# Mutating a nanobody against a Caloramator quimbayensis protein

The target is the Next to BRCA1 central domain-containing protein of Caloramator quimbayensis, possibly a single domain of it.

Target sequence: MSKLSQYNALINSDINEIIMHPNEINKIKIKVRNTGTMTWIPQKEKSINISYHILDRNGKTILRDGERTGLPYAIRTGEEALIDMKLKSPDTEGSYKIEIDMVHEGVTWFEQKGSKTLIINLEVKK

Starting nanobody, numbered sequentially along the chain: QVQLVETGGGLVQPGGSLRLSCTASGFTFSDDFMTWYRQAPGKQRELVAVIFIRDDIINYTDSVRGRFTISRDNTKNMVYLQMNSLKPEDTAVYYCNVGFRRSWGQGTQVTVSS

This is the structural model for those sequences.
């Protein structure tokens, strides 16, 4: 049973593969559009942020809570923002997947409400 | 000049159905999004449904999910809101909009009462 249809985002990037050194911090450009029914408001508590999970090559979650990146301004239904999302690579070389999603802190990830995520391949090597 | 006209409201008993229509003059519904809002007396205007044309994405506020359906007909330059299983709390003036347009039409009154 749907609880809140207000959580929906369209997440896109021109990048489908990233190569990083282990334990590196980078920023990648992600475009988000608010396709839900609730305005996303940047705030200190229970903010809506962009973040990610890190999956191994088999799709198993190895990091649930990636770096948080805040919104540059309030994003109403239909509005878009281009966000420089902070990404920290794993310590270990290998092939990974980054599953990018929006999160309402302390409430829900948007994917848990039926919002589609964006998956980008990540290669970590020296 | 863009004009949006809402029609199809009326008085209906609980459990009944209505189909609202939104017609446009001065432009064609195209590569943007369209919304239905409603405003009950003494309450703020709330978003009810949204359709994103290009991405084929449709979302509803929780109180109407499963009962209301937004749709469009580009050949007729129309957007619809099919309202089924109407409840007294659906009583409101209903407004359509396109994109980020800031002016509102007169809306169409929906009254659900025995």
């Amino acid at each position: 049973m749907s609880k809140l249809s207000q959580y929906n985002a369209l997440i896109n990037s021109d990048i489908n593969e990233i190569i990083m050194h282990p334990n590196e911090i980078n920023k990648i450009k992600i475009k988000v559009r608010n396709t839900g029914t609730m305005t996303w408001i940047p705030q200190k508590e229970k903010s809506i942020n962009i973040s990610y999970h890190i999956l191994d090559r088999n799709g198993k979650t190895i990091l649930r809570d990636g770096e948080r990146t805040g919104l540059p301004y309030a994003i109403r239904t239909g509005e878009e923002a281009l966000i420089d999302m902070k990404l920290k690579s794993p310590d270990t070389e290998g092939s990974y997947k980054i599953e990018i999603d929006m999160v309402h802190e302390g409430v829900t990830w948007f994917e848990q409400k039926g919002s589609k995520t964006l998956i980008i391949n990540l290669e970590v090597k020296k | 000049q863009v004009q949006l006209v809402e029609t199809g409201g009326g008085l209906v008993q609980p459990g009944g159905s209505l189909r609202l229509s939104c017609t446009a003059s001065g432009f064609t519904f195209s590569d943007d999004f369209m919304t239905w809002y409603r405003q009950a007396p003494g309450k703020q205007r709330e978003l009810v449904a949204v359709i994103f044309i290009r991405d084929d994405i449709i979302n509803y506020t929780d109180s109407v999910r499963g009962r209301f359906t937004i749709s469009r007909d580009n050949t007729k330059n129309m957007v619809y809101l099919q309202m089924n299983s109407l409840k007294p709390e659906d009583t409101a003036v209903y407004y359509c909009n396109v994109g980020f347009r800031r002016s509102w039409g007169q809306g169409t009154q929906v009254t659900v009462s025995s």

Every structure and every change in binding described here is computed, and none is measured.

## 1. Position 58

According to the prediction, the mutant with arginine in place of Ile58 binds about as well as its parent, the starting nanobody. Neither residue makes a lasting contact with the target from this CDR2 position. Elsewhere, binder Asp55 loses its salt bridge to target Arg33, with no evident net cost. The starting design remains the parent.

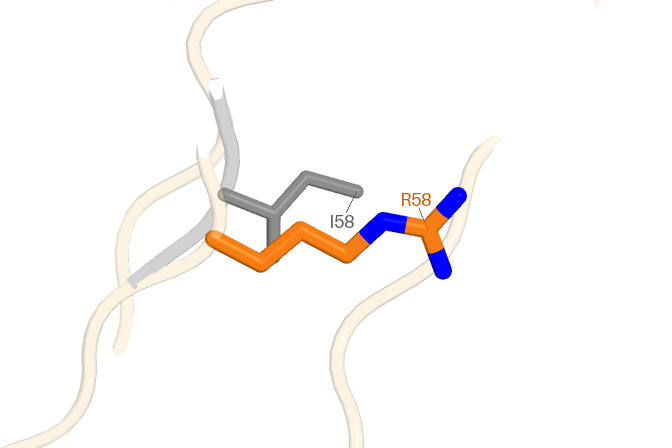
Arginine (orange) in place of Ile58 (gray), with no target residue near enough to draw; target residues are blue in close-ups that include them. Only one of the repeated predictions is pictured each time, with dashes for its possible hydrogen bonds; the text goes by what most predictions agree on, which may be fewer bonds.

## 2. Position 33

With isoleucine in place of Phe33, predicted affinity goes down. In the parent, this CDR1 ring rests against target Gly78, while the mutant cannot be placed on the target reliably. Glycine has no side chain, so it leaves backbone exposed for a flat ring to cover. Branched isoleucine is still hydrophobic but probably fits that surface less well. Phe33 stays.

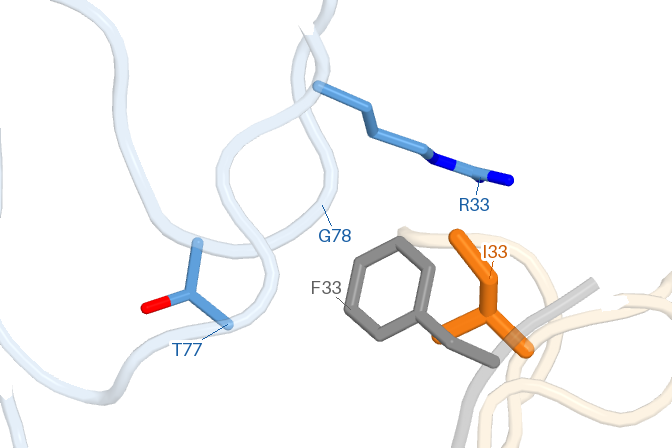
Isoleucine in place of binder Phe33, with target Arg33, Thr77 and Gly78.

## 3. Position 52

With histidine in place of Phe52, the binder is predicted to hold the target far less firmly. Phe52, in CDR2, lies against target Arg33, Thr35, Thr77 and Gly78, and no trustworthy binding arrangement emerges once it is replaced. Histidine keeps a flat ring, but a smaller and more polar one, which suggests that aromatic character alone is not enough. The mutation is dropped.

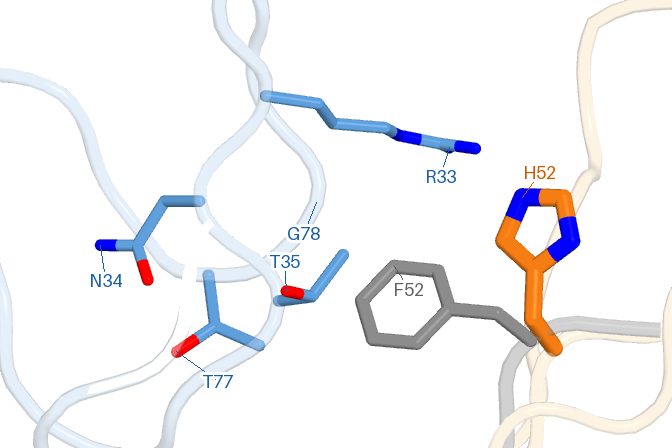
Histidine in place of Phe52, overlaid on the parent's pose, with target Arg33, Asn34, Thr35, Thr77 and Gly78.

## 4. Position 29

The change is serine in place of Phe29, and the predicted verdict is stabilizing for binding. Neither side chain is in steady contact with the target, so contacts do not explain the gain. Swapping a bulky ring for a small polar group might alter how CDR1 settles, but that is conjecture. The Ser29 mutant becomes the parent.

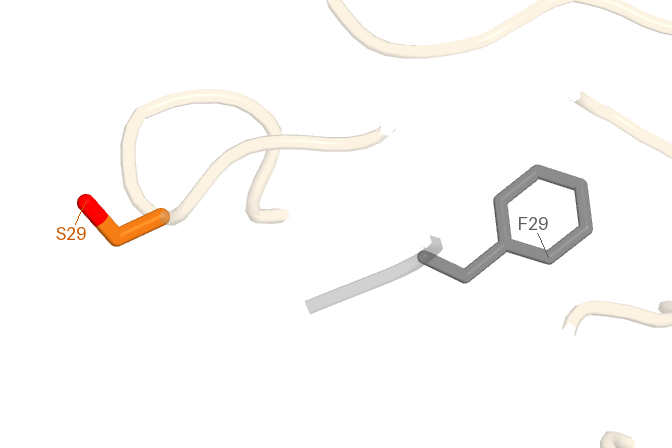
Serine in place of Phe29, with the old binder overlaid on the new pose and no target residue near enough to draw.

## 5. Position 52

With arginine in place of Phe52, the binder is expected to show a large loss in affinity relative to the parent. The ring's contacts with target Arg33, Thr35, Thr77 and Gly78 give way to an uncertain pose. Arginine is long and flexible, and would bring a positive charge close to the target's own Arg33. Repulsion may add to the cost, though the neutral histidine result points to loss of the phenyl ring as the shared problem. The parent is unchanged.

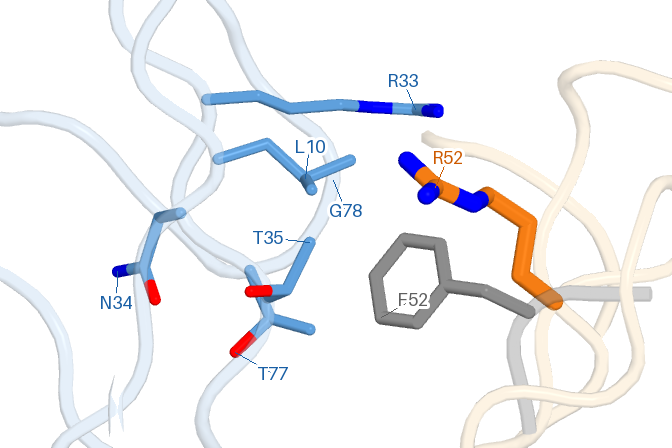
Arginine in place of Phe52, overlaid on the parent's pose, with target Leu10, Arg33, Asn34, Thr35, Thr77 and Gly78.

## 6. Position 33

The mutant with asparagine in place of Phe33 is predicted to be a severely impaired binder. The parent's ring covers target Gly78, whereas the mutant finds no dependable seat on the target. Asparagine gives up both the ring and the hydrophobic bulk that isoleucine partly retains, which may be why its penalty is larger. It is not kept.

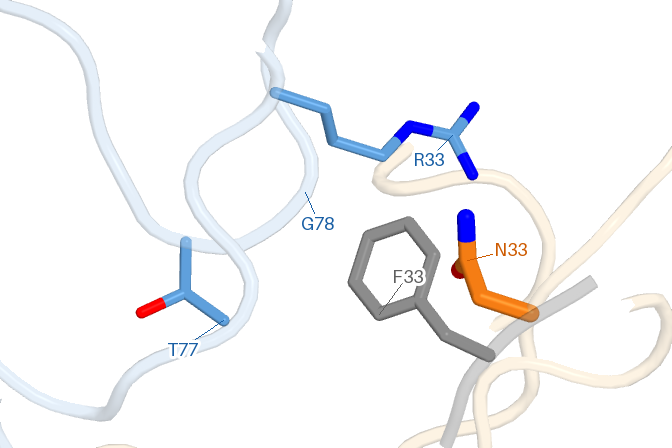
Asparagine in place of binder Phe33, with target Arg33, Thr77 and Gly78.

## 7. Position 59

According to the prediction, the mutant with serine in place of Asn59 binds far better than the parent. In the parent, this CDR2 asparagine hydrogen-bonds to the backbone of target Ser5 and Thr35 and presses against Ser5, Asn8 and Gly36. Serine keeps the Thr35 bond and the Gly36 contact but lets go of Ser5 and Asn8.

Nearby, binder Tyr60 trades its packing against target Leu4 for a hydrogen bond between their backbones, and binder Arg65 comes to rest against target Ser5. The shorter side chain probably leaves room for the target's N-terminal segment to lie more favorably along the nanobody. Ser59 joins Ser29 in the new parent.

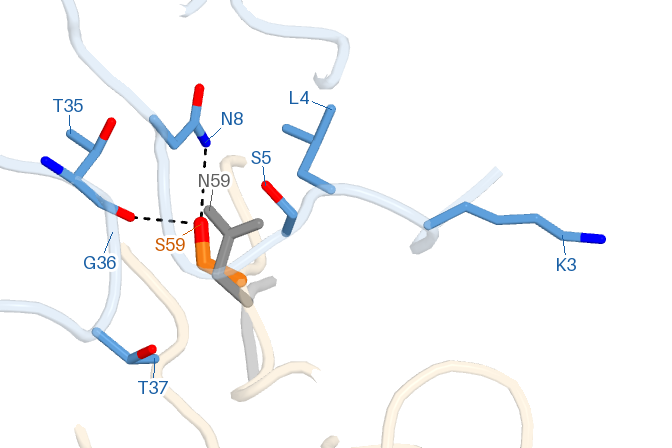
Serine in place of Asn59, with target Lys3, Leu4, Ser5, Asn8, Thr35, Gly36 and Thr37.

## 8. Position 33

With aspartate in place of Phe33, affinity goes down in the prediction. The contact with target Gly78 is replaced by a salt bridge to target Arg33, but binder Asp32 loses its own bridge to that arginine. Binder Phe100 also shifts from target Glu79 to Thr77. The charge pair is thus relocated rather than added, and it apparently does not make up for the missing ring. The parent keeps Phe33.

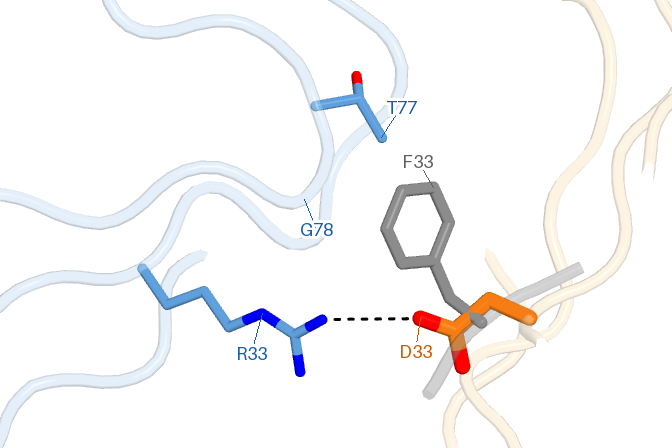
Aspartate in place of binder Phe33, with target Arg33, Thr77 and Gly78.

## 9. Position 100

With threonine in place of Phe100, the binder is predicted to hold the target about as firmly as before. This CDR3 phenylalanine leans on target Gly78 and Glu79, while threonine only grazes Glu79. Binder Arg102 also ends up near the like-charged target Arg76. Neither change has a clear effect, which suggests that this ring contributes little despite its contacts. The mutation is not carried forward.

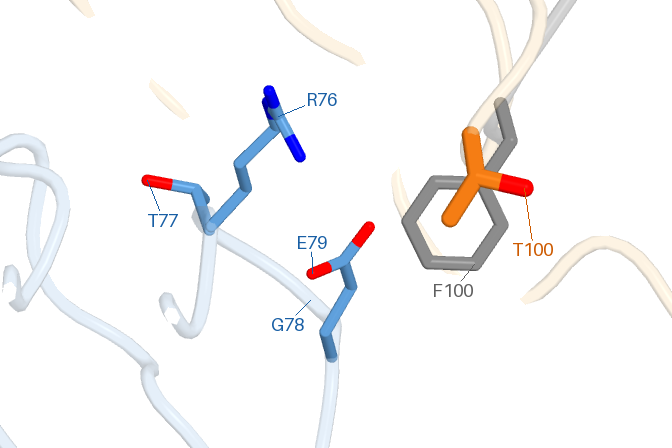
Threonine in place of Phe100, with target Arg76, Thr77, Gly78 and Glu79.

## 10. Position 58

The change is arginine in place of Ile58, now alongside Ser29 and Ser59, and the predicted verdict is stabilizing. In this parent, Ile58 touches target Ser2. Arg58 instead forms a hydrogen bond between its backbone and that of target Leu4. In the binder's framework, the Phe68 backbone and Thr69 gain hydrogen bonds to target Lys3.

The new bond at position 58 does not use the arginine's charge, so the side chain probably acts indirectly. The same mutation is neutral in the first mutant, and its benefit here may depend on the N-terminal arrangement that accompanies Ser59. Arg58 enters the parent.

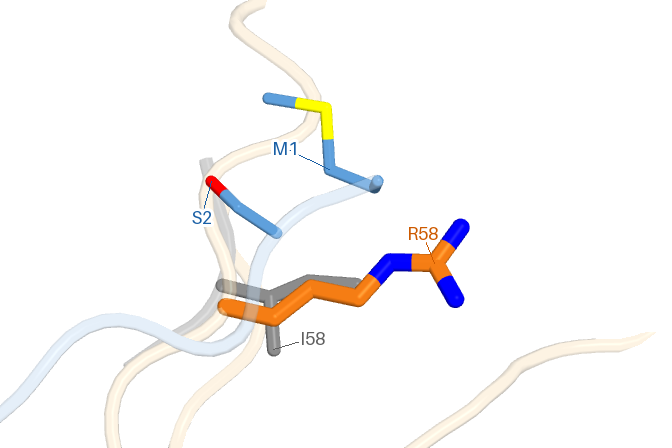
Arginine in place of Ile58, with target Met1 and Ser2.

## 11. Position 52

With glutamate in place of Phe52, a steep loss in affinity is expected. The phenyl ring sits among target Arg33, Thr35, Thr77 and Gly78, and without it the complex is no longer modelled convincingly. Glutamate could in principle pair with Arg33, yet it fares poorly just as arginine does. Neither charge seems able to stand in for a broad nonpolar face. Phe52 is retained.

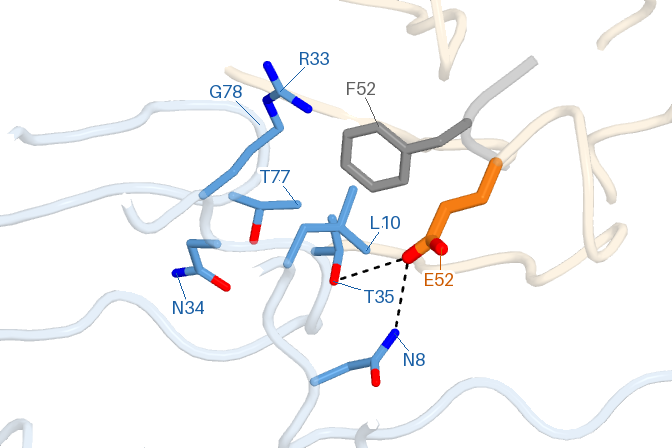
Glutamate in place of Phe52, with target Asn8, Leu10, Arg33, Asn34, Thr35, Thr77 and Gly78.

## 12. Position 52

The mutant with leucine in place of Phe52 is predicted to be a greatly impaired binder. The parent's fit against target Arg33, Thr35, Thr77 and Gly78 again gives way to an unreliable placement. Leucine is hydrophobic, but smaller and not planar. Taken with histidine, it suggests that the site needs a side chain that is flat and nonpolar at once. The parent stands.

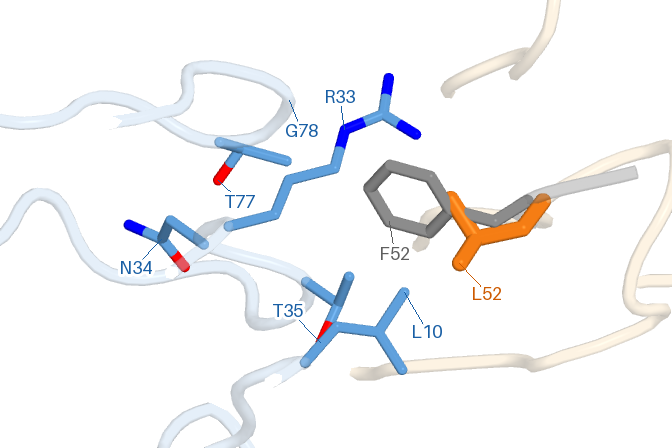
Leucine in place of Phe52, overlaid on the parent's pose, with target Leu10, Arg33, Asn34, Thr35, Thr77 and Gly78.

## 13. Position 59

According to the prediction, the mutant with asparagine in place of Ser59 binds far worse than the parent. Ser59 nestles against target Leu4 and Gly36 and hydrogen-bonds to the Thr35 backbone. Asparagine keeps Thr35 and Gly36, leaves Leu4, and recovers its contacts with Ser5 and Asn8, including the bond to the Ser5 backbone.

Binder Arg58 and Tyr60 both lose their backbone bonds to target Leu4, and Tyr60 leaves Lys3. In exchange, Tyr60 and Arg65 lean on Leu4, and the Tyr60 backbone bonds to target Thr37. The backbone pairing with Leu4 appears to be worth more than these replacements. Ser59 stays.

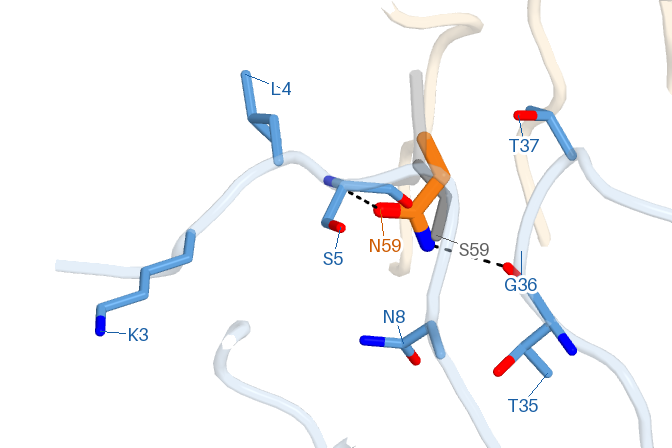
Asparagine in place of Ser59, with target Lys3, Leu4, Ser5, Asn8, Thr35, Gly36 and Thr37.

## 14. Position 59

With glycine in place of Ser59, predicted affinity falls sharply. Serine's bond to the target Thr35 backbone and its close fit against Leu4 and Gly36 are lost, and glycine merely brushes Leu4 and Thr37. The binder's Tyr60 backbone gains a bond to target Thr37, while binder Asp55 parts from target Leu10. Smallness alone is evidently insufficient: serine seems to suit the position because it is short and can still hydrogen-bond. Glycine is discarded.

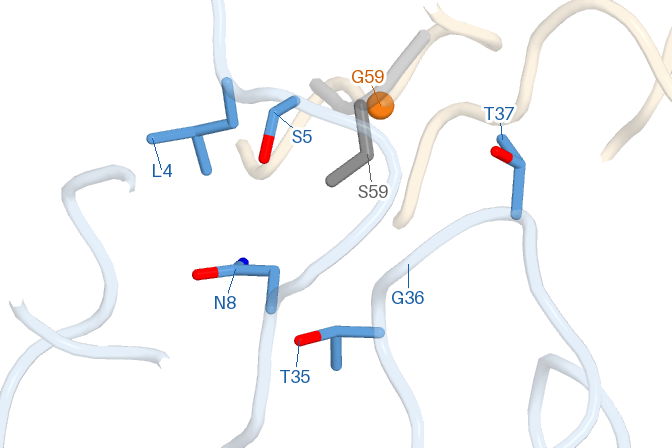
Glycine in place of Ser59, with target Leu4, Ser5, Asn8, Thr35, Gly36 and Thr37.

## 15. Position 50

With threonine in place of Val50, the binder is predicted to hold the target much less firmly. This CDR2 valine sits against target Thr77, and the mutant's position on the target is uncertain. Threonine has nearly the same shape, with a hydroxyl where valine has a methyl group. The likely cost is a polar group in a spot suited to nonpolar contact. Val50 remains.

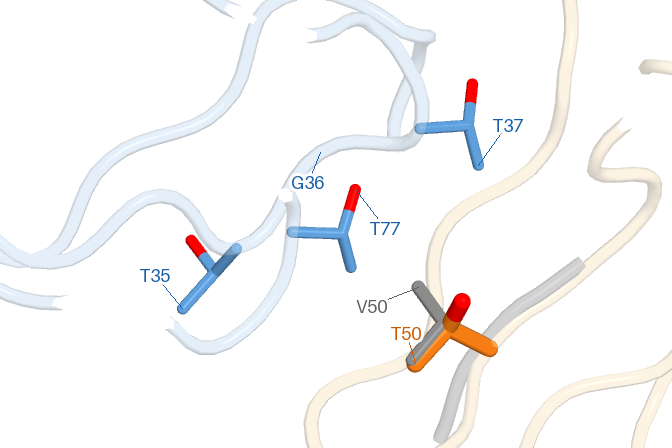
Threonine in place of Val50, overlaid on the parent's pose, with target Thr35, Gly36, Thr37 and Thr77.

## 16. Position 100

The change is glycine in place of Phe100, and the predicted verdict is neutral for binding. The contacts with target Gly78 and Glu79 disappear, and glycine makes no stable ones of its own. This agrees with the threonine result and implies that the side chain is largely dispensable. With no gain, the parent keeps Phe100.

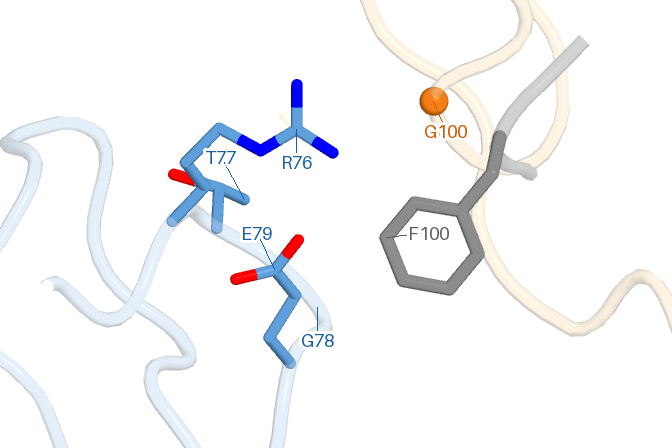
Glycine in place of Phe100, with target Arg76, Thr77, Gly78 and Glu79.

## 17. Position 52

With asparagine in place of Phe52, the binder is expected to lose much of the parent's affinity. No well-defined complex replaces the one in which the ring meets target Arg33, Thr35, Thr77 and Gly78. A short polar amide probably cannot span that patch, and it offers neither the size nor the nonpolar surface of phenylalanine. The mutation is set aside.

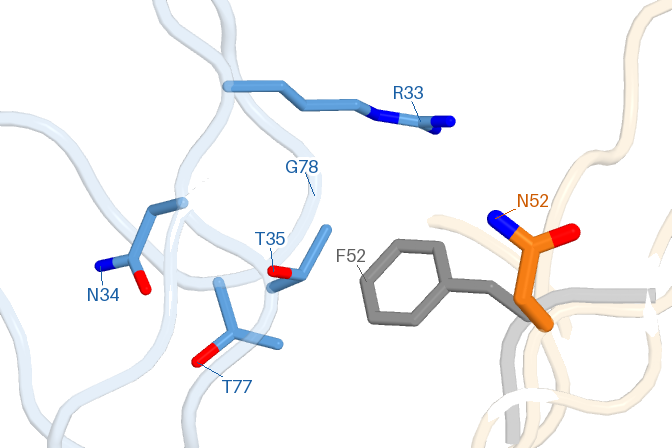
Asparagine in place of Phe52, overlaid on the parent's pose, with target Arg33, Asn34, Thr35, Thr77 and Gly78.

## 18. Position 33

The mutant with serine in place of Phe33 is predicted to be a strongly impaired binder. The contact with target Gly78 goes, and serine finds no lasting partner. Binder Val50 also loses target Thr77, while binder Phe100 slides from Glu79 to Thr77. The ring may therefore help position its neighbors as well as cover Gly78. Like asparagine, serine has neither isoleucine's hydrophobic bulk nor aspartate's salt bridge to soften the loss. Phe33 stays.

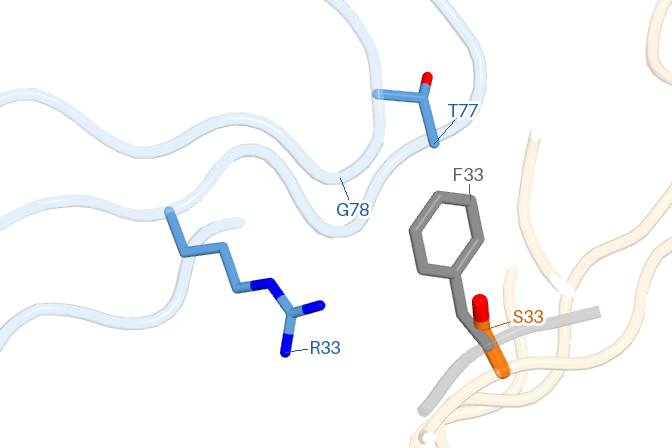
Serine in place of binder Phe33, with target Arg33, Thr77 and Gly78.

## The final design

The best design is mutant 10, which carries serine in place of Phe29, arginine in place of Ile58 and serine in place of Asn59. It is predicted to bind far better than the starting nanobody, and its interface is modelled with confidence.

Final sequence: QVQLVETGGGLVQPGGSLRLSCTASGFTSSDDFMTWYRQAPGKQRELVAVIFIRDDIRSYTDSVRGRFTISRDNTKNMVYLQMNSLKPEDTAVYYCNVGFRRSWGQGTQVTVSS

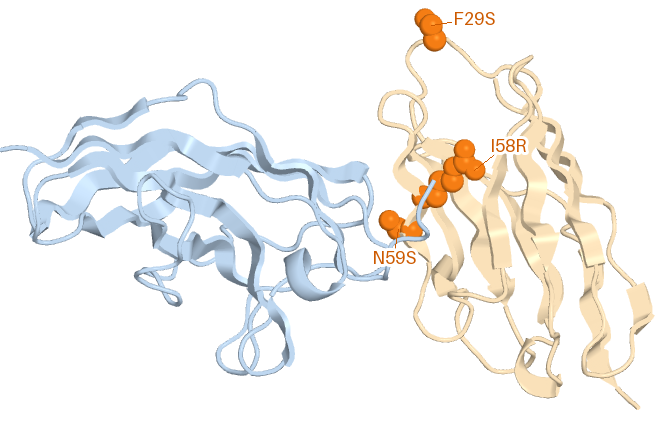
The whole final complex, with the target in pale blue, the binder in pale orange and the side chains that differ from the start as orange spheres.

## What the predictions favor

The predictions favor a nonpolar core against target Arg33, Thr35, Thr77 and Gly78. Binder position 52 needs a large, flat, hydrophobic side chain, and phenylalanine is the only one tested that serves. Binder position 33 also prefers phenylalanine, over target Gly78, and position 50 prefers valine to its polar look-alike beside Thr77. Binder Asp32 supplies a salt bridge to target Arg33 next to this core.

Along the target's N-terminal segment, the predictions favor backbone pairing of binder residues 58 and 60 with Leu4, accompanied by framework hydrogen bonds to Lys3. This calls for a short hydrogen-bonding side chain at position 59, where serine reaches the target's Thr35 backbone. Arginine at 58 helps in the design that already has Ser29 and Ser59. Ser29 is favored for reasons the contacts do not reveal, and position 100 tolerates threonine or glycine.

The changes to avoid are asparagine or glycine at binder position 59, a hydroxyl at 50, and smaller, polar or charged replacements for the rings at 33 and 52, even when they offer a salt bridge.